Q: The target is a bacterial MPN domain-containing protein: MRGPEDVFRHFHPRLRDARQEQFLVVLLDGRHRVLGEARASEGTLTASLVHPREVFRPALREGAAAIVLVHNHPSGDPSPSTEDRAVTQRLVRAGELLGIQVLDHVVVAERGWRSLREDGAWADS

The starting binder is an antibody Fv: VH: QVQLVQSGAEVKKPGASVKVSCKASGYTSTVLDVNWVRQAPGQGLEWIGWIDPDGTLRKYNEKFKGRVTMTRDTSISTAYMELSRLRSDDTAVYYCATDVLSPEEDTEYWGQGTLVTVSS VL: DIQMTQSPSSLSASVGDRVTITCKASQNVYYKLAWFQQKPGKAPKALIYSTDDLESGVPSRFSGSGSGTDFTLTISSLQPEDFATYYCQQYQSYPWTFGQGTKLEIK

Where do they meet?

A: Mainly along two target helices, one bearing R53, E54, R57 and L60, the other R90, R93 and L97, with E42 and H51 nearby. Numbering is sequential along each chain. Binder residues are marked heavy or light, and the rest are the target's. Every structure and binding verdict here is computed rather than measured.

Q: Heavy L57 in CDR-H2 rests against R90. True or false: heavy L57Y would cost some binding.

A: False; predicted binding is retained. Tyrosine adds contact with A86 and a hydrogen bond to Q89, but packing lost elsewhere may offset that. The start remains the running best.

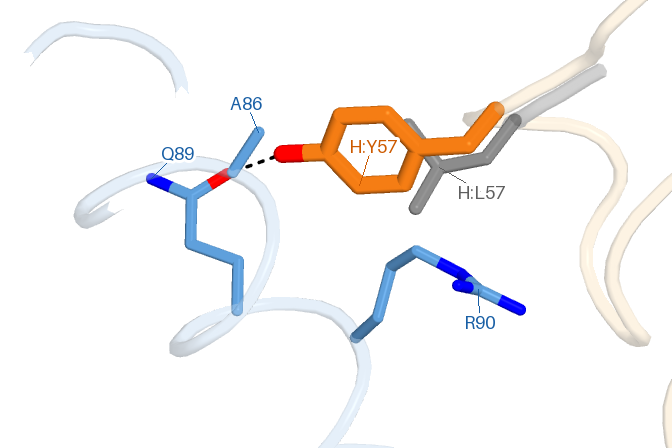
Heavy L57Y beside A86, Q89 and R90, with the old side chain gray, the new one orange and target residues blue. Dashes in these pictures mark polar contacts in a single prediction; the text follows the consensus of the predictions, so the two can differ.

Q: Heavy T56, S102 and E108 graze the target's R93, L60 and R53, respectively. Does heavy T56I/S102Y/E108D make a better binder?

A: No, a far worse one is predicted. There is no reliable pose, and no single swap can be blamed.

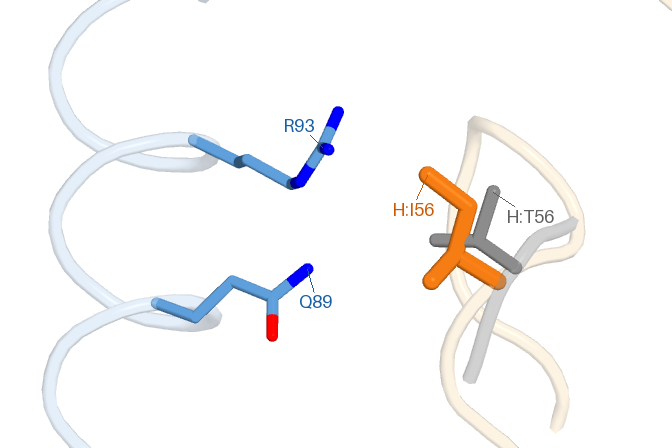
Heavy T56I near Q89 and R93, overlaid on the earlier design's pose.

Q: Heavy S29 in CDR-H1 just brushes L97. Good or bad for binding: heavy S29F?

A: Bad, by prediction. The pose is uncertain, so contacts offer no explanation.

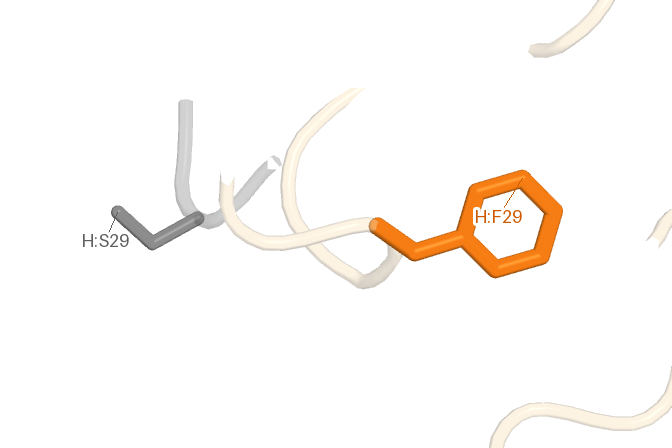
Heavy S29F overlaid on the earlier pose, with no target residue close enough to draw.

Q: Heavy D54 forms a salt bridge with R93. Any binding benefit from heavy D54E?

A: No predicted benefit, no harm. Glutamate keeps the bridge and lies against R93, suggesting either acid's length will serve. Aspartate stays.

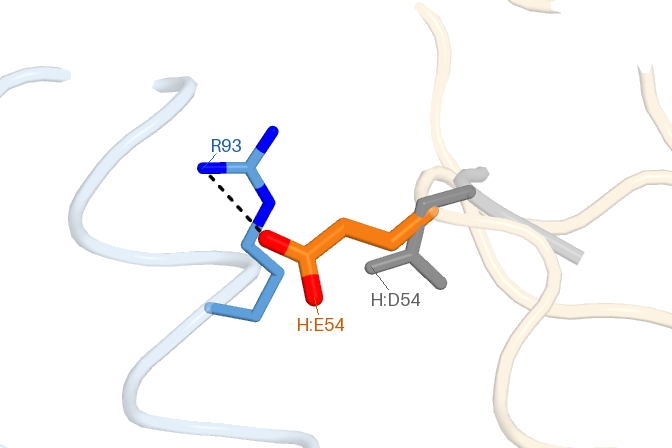
Heavy D54E beside R93.

Q: Heavy P53 sits against L97. Does heavy P53K improve binding?

A: No, it makes predicted binding far worse. No dependable pose emerges, but a charged lysine plausibly suits leucine poorly, and proline may help shape CDR-H2.

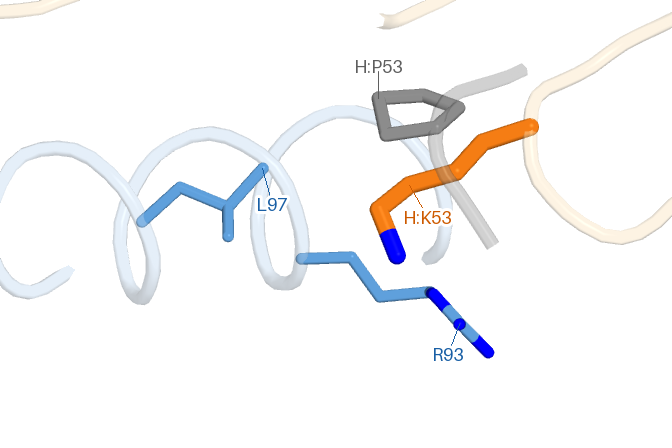
Heavy P53K with R93 and L97.

Q: Light K32 in CDR-L1 forms a salt bridge with E54, touches H51 and hydrogen-bonds to A40's backbone. True or false: light K32R would cost some binding.

A: True, a loss is predicted, with no trustworthy pose. Since the charge is kept, arginine's larger tip may be the problem.

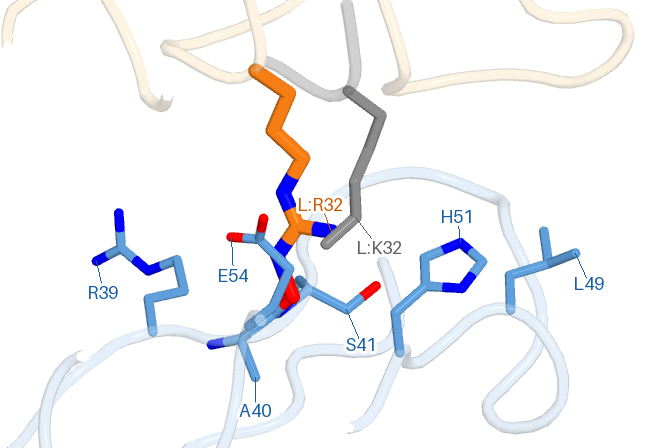
Light K32R among A40, S41, H51 and E54.

Q: Light S50 in CDR-L2 hydrogen-bonds to E54. Does light S50W make a better binder?

A: No, a much worse one is expected. The pose is unresolved, but tryptophan probably sacrifices that bond and crowds a polar spot.

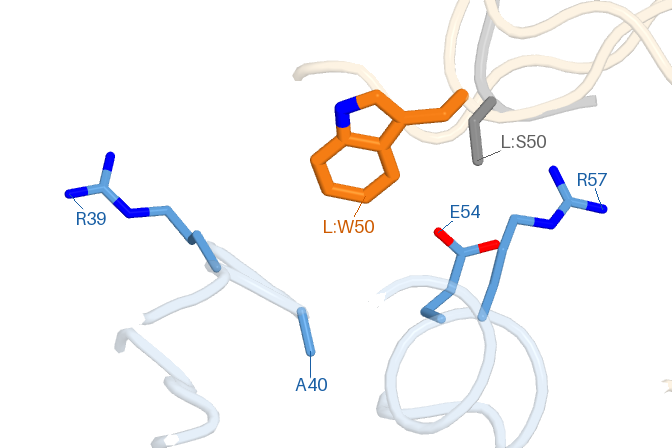
Light S50W near R39, A40, E54 and R57.

Q: Light Y31 has no steady contact, light K32 holds A40, H51 and E54, and light Y94 skims R90. Good or bad for binding: light Y31K/K32Y/Y94E?

A: Very bad, in the prediction, and without a settled pose. Losing the salt bridge to E54 is a plausible cause, though the swaps aren't separated.

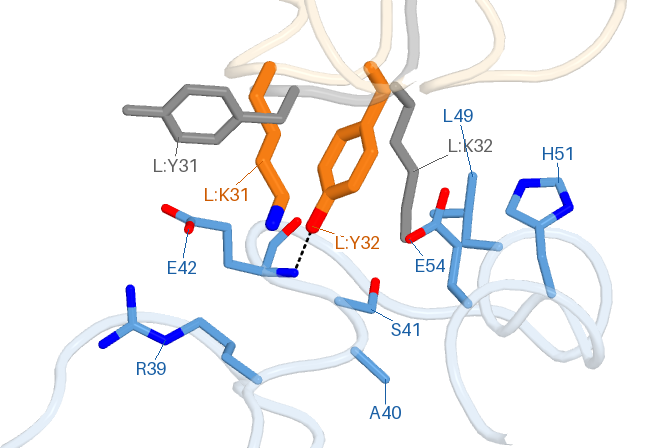
Light Y31K/K32Y near A40, E42, H51 and E54.

Q: Light Y94 in CDR-L3 hardly reaches R90. Any binding benefit from light Y94L?

A: Yes, a predicted benefit, and this becomes the running best. Leucine only brushes S48, and heavy L57 eases off R90, so the contacts don't explain the gain.

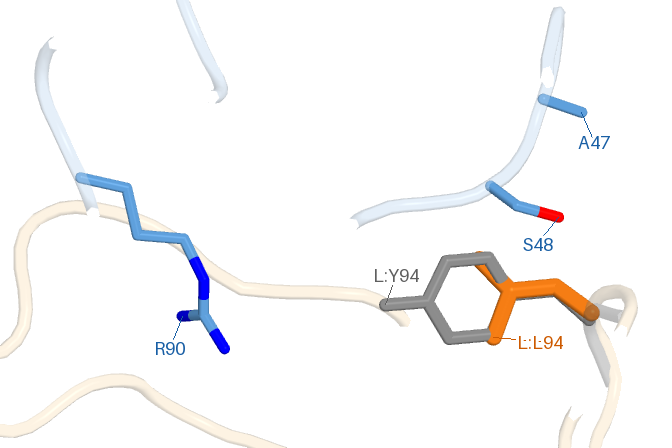
Light Y94L with A47, S48 and R90.

Q: Light Y91 lies against H51 and E54, hydrogen-bonding to E54 and, through its backbone, to H51. Does light Y91W improve binding?

A: No, it makes modelled binding worse. Tryptophan keeps the packing but neither bond, and light K32 loses its bond to A40. Tyrosine apparently fits this polar network better.

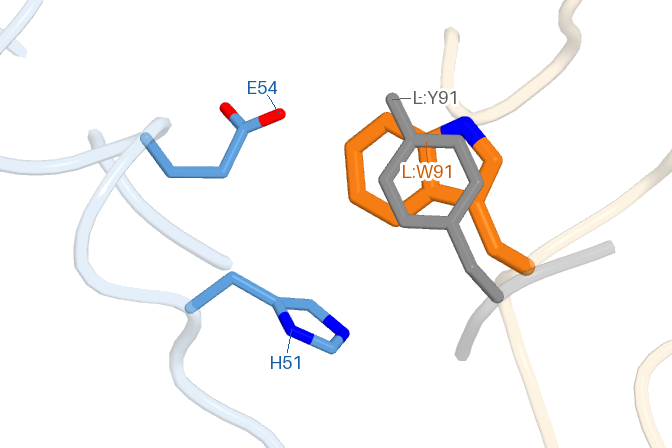
Light Y91W against H51 and E54.

Q: Heavy L57 now only grazes R90. True or false: heavy L57Y would cost binding in this setting.

A: False; computed binding holds. Tyrosine covers A86, Q89 and R90, yet the added contact brings no evident advantage, and leucine stays.

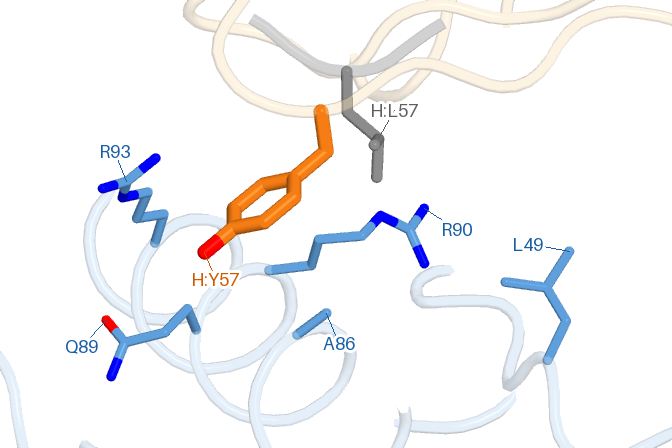
Heavy L57Y near A86, Q89, R90 and R93.

Q: Heavy L57 skims R90, light Y31 now brushes E42, and light W96 leans on H51. Does heavy L57Y with light Y31K/W96Q make a better binder?

A: Yes, it is predicted to, and all three join the running best. Heavy Y57 hydrogen-bonds to Q89 and meets R90, light K31 has no steady partner, and light Q96 scarcely reaches H51. Heavy L32 gains packing against P52 and L98. Since heavy L57Y alone is neutral, the light swaps probably contribute, separately or in combination with it.

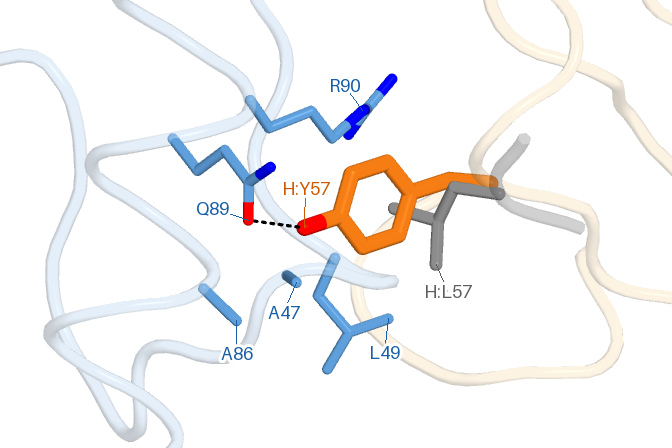
Heavy L57Y with L49, A86, Q89 and R90.

Q: Heavy S29 grazes L97, while light Y30 hydrogen-bonds to Q20 and lies across Q20, E42 and G43. Good or bad for binding: heavy S29N with light Y30H?

A: Neither, by prediction, so they aren't kept. Heavy N29 still grazes L97. Light H30 gives up Q20 and G43 but hydrogen-bonds to E42, perhaps an even trade.

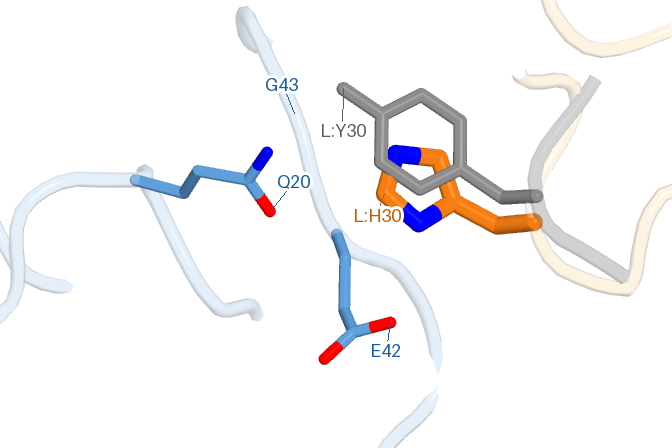
Light Y30H beside Q20, E42 and G43.

Q: Heavy S29 therefore keeps its faint contact with L97. Any binding benefit from heavy S29F on this running best?

A: None. It's a predicted liability. Phenylalanine finds no steady partner, heavy L32 loses L98, and heavy T56 loses R93. The bulky ring may disturb the neighbouring loops.

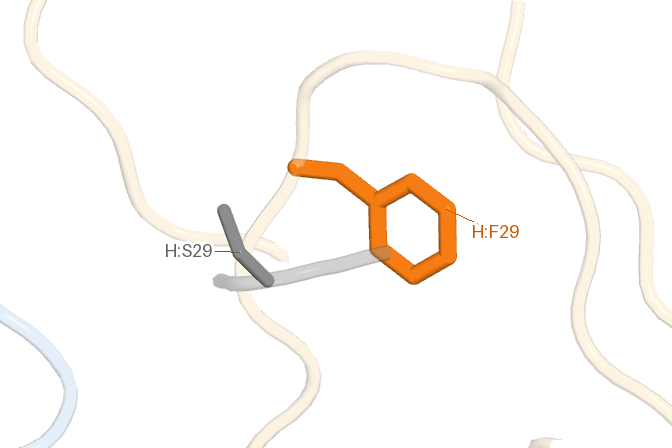
Heavy S29F, with the old binder overlaid on the new pose and no target residue close enough to draw.

Q: Light K32 engages A40, S41 and E54, light E55 forms a salt bridge with R53, and light L94 now rests on L49. Does light K32R/E55Y/L94F improve binding?

A: No, predicted binding is far worse. Light R32 hydrogen-bonds to S41 and the backbones of E42 and L49, light Y55 hydrogen-bonds to R53, and light F94 meets S48. These probably cannot replace the two lost salt bridges, though only light K32R has also appeared alone.

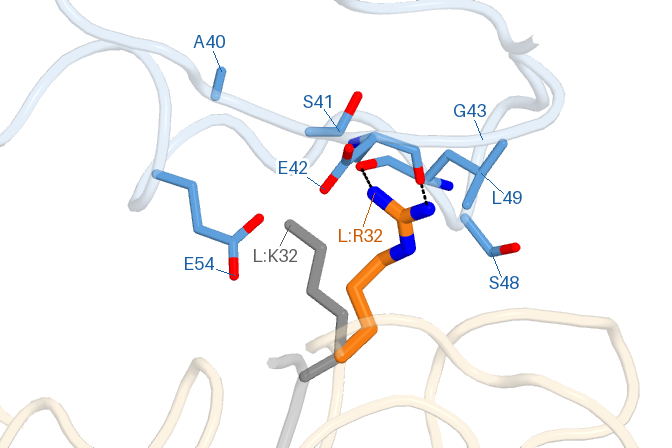
Light K32R among A40, S41, E42, L49 and E54.

Q: Heavy V34 has no steady target contact, and light S93 just reaches L49. True or false: heavy V34T with light S93T would cost some binding.

A: False; the variant gains predicted binding and becomes the running best. Neither threonine steadily touches the target, though light Q92 regains a hydrogen bond to E42's backbone. An indirect effect on loop shape is possible, but neither swap can be credited alone.

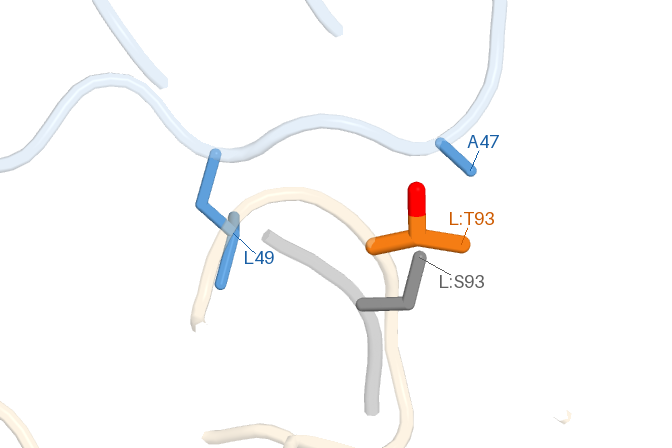
Light S93T near A47 and L49.

Q: Which design is best overall?

A: The one carrying heavy V34T/L57Y and light Y31K/S93T/Y94L/W96Q. It has a confidently modelled interface and is predicted to bind far better than the start: VH: QVQLVQSGAEVKKPGASVKVSCKASGYTSTVLDTNWVRQAPGQGLEWIGWIDPDGTYRKYNEKFKGRVTMTRDTSISTAYMELSRLRSDDTAVYYCATDVLSPEEDTEYWGQGTLVTVSS VL: DIQMTQSPSSLSASVGDRVTITCKASQNVYKKLAWFQQKPGKAPKALIYSTDDLESGVPSRFSGSGSGTDFTLTISSLQPEDFATYYCQQYQTLPQTFGQGTKLEIK

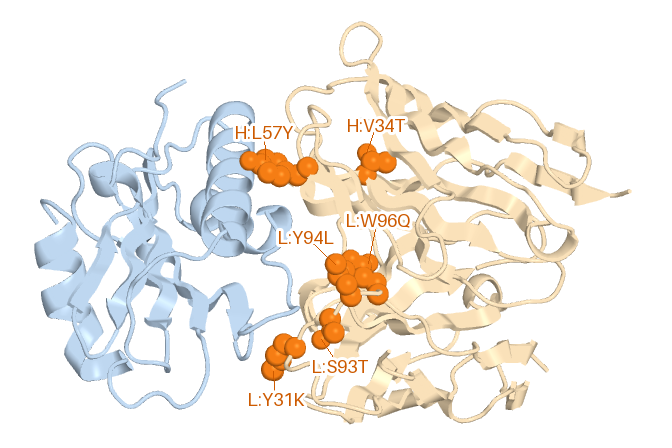
The final complex, with the target pale blue, the binder pale orange and side chains that differ from the start as orange spheres.

Q: What does this target want from a binder?

A: The predictions favor acids facing its arginines: heavy D99, heavy D106 and light E55 at R53, light D53 at R57, heavy D33 at R90, and either acid at heavy 54 for R93. Nonpolar heavy L32, P53, L101 and P103 cover the target's F56, L60, L97 and L98, while aromatic heavy W50 and Y57 lie against the target's R90.

Around E54, they favor lysine at light 32, a small serine at light 50 and tyrosine at light 91. The gains come from swaps outside this polar core, often without a clear contact to explain them. The predictions argue against enlarging those three light residues, putting lysine at heavy 53, or placing phenylalanine at heavy 29.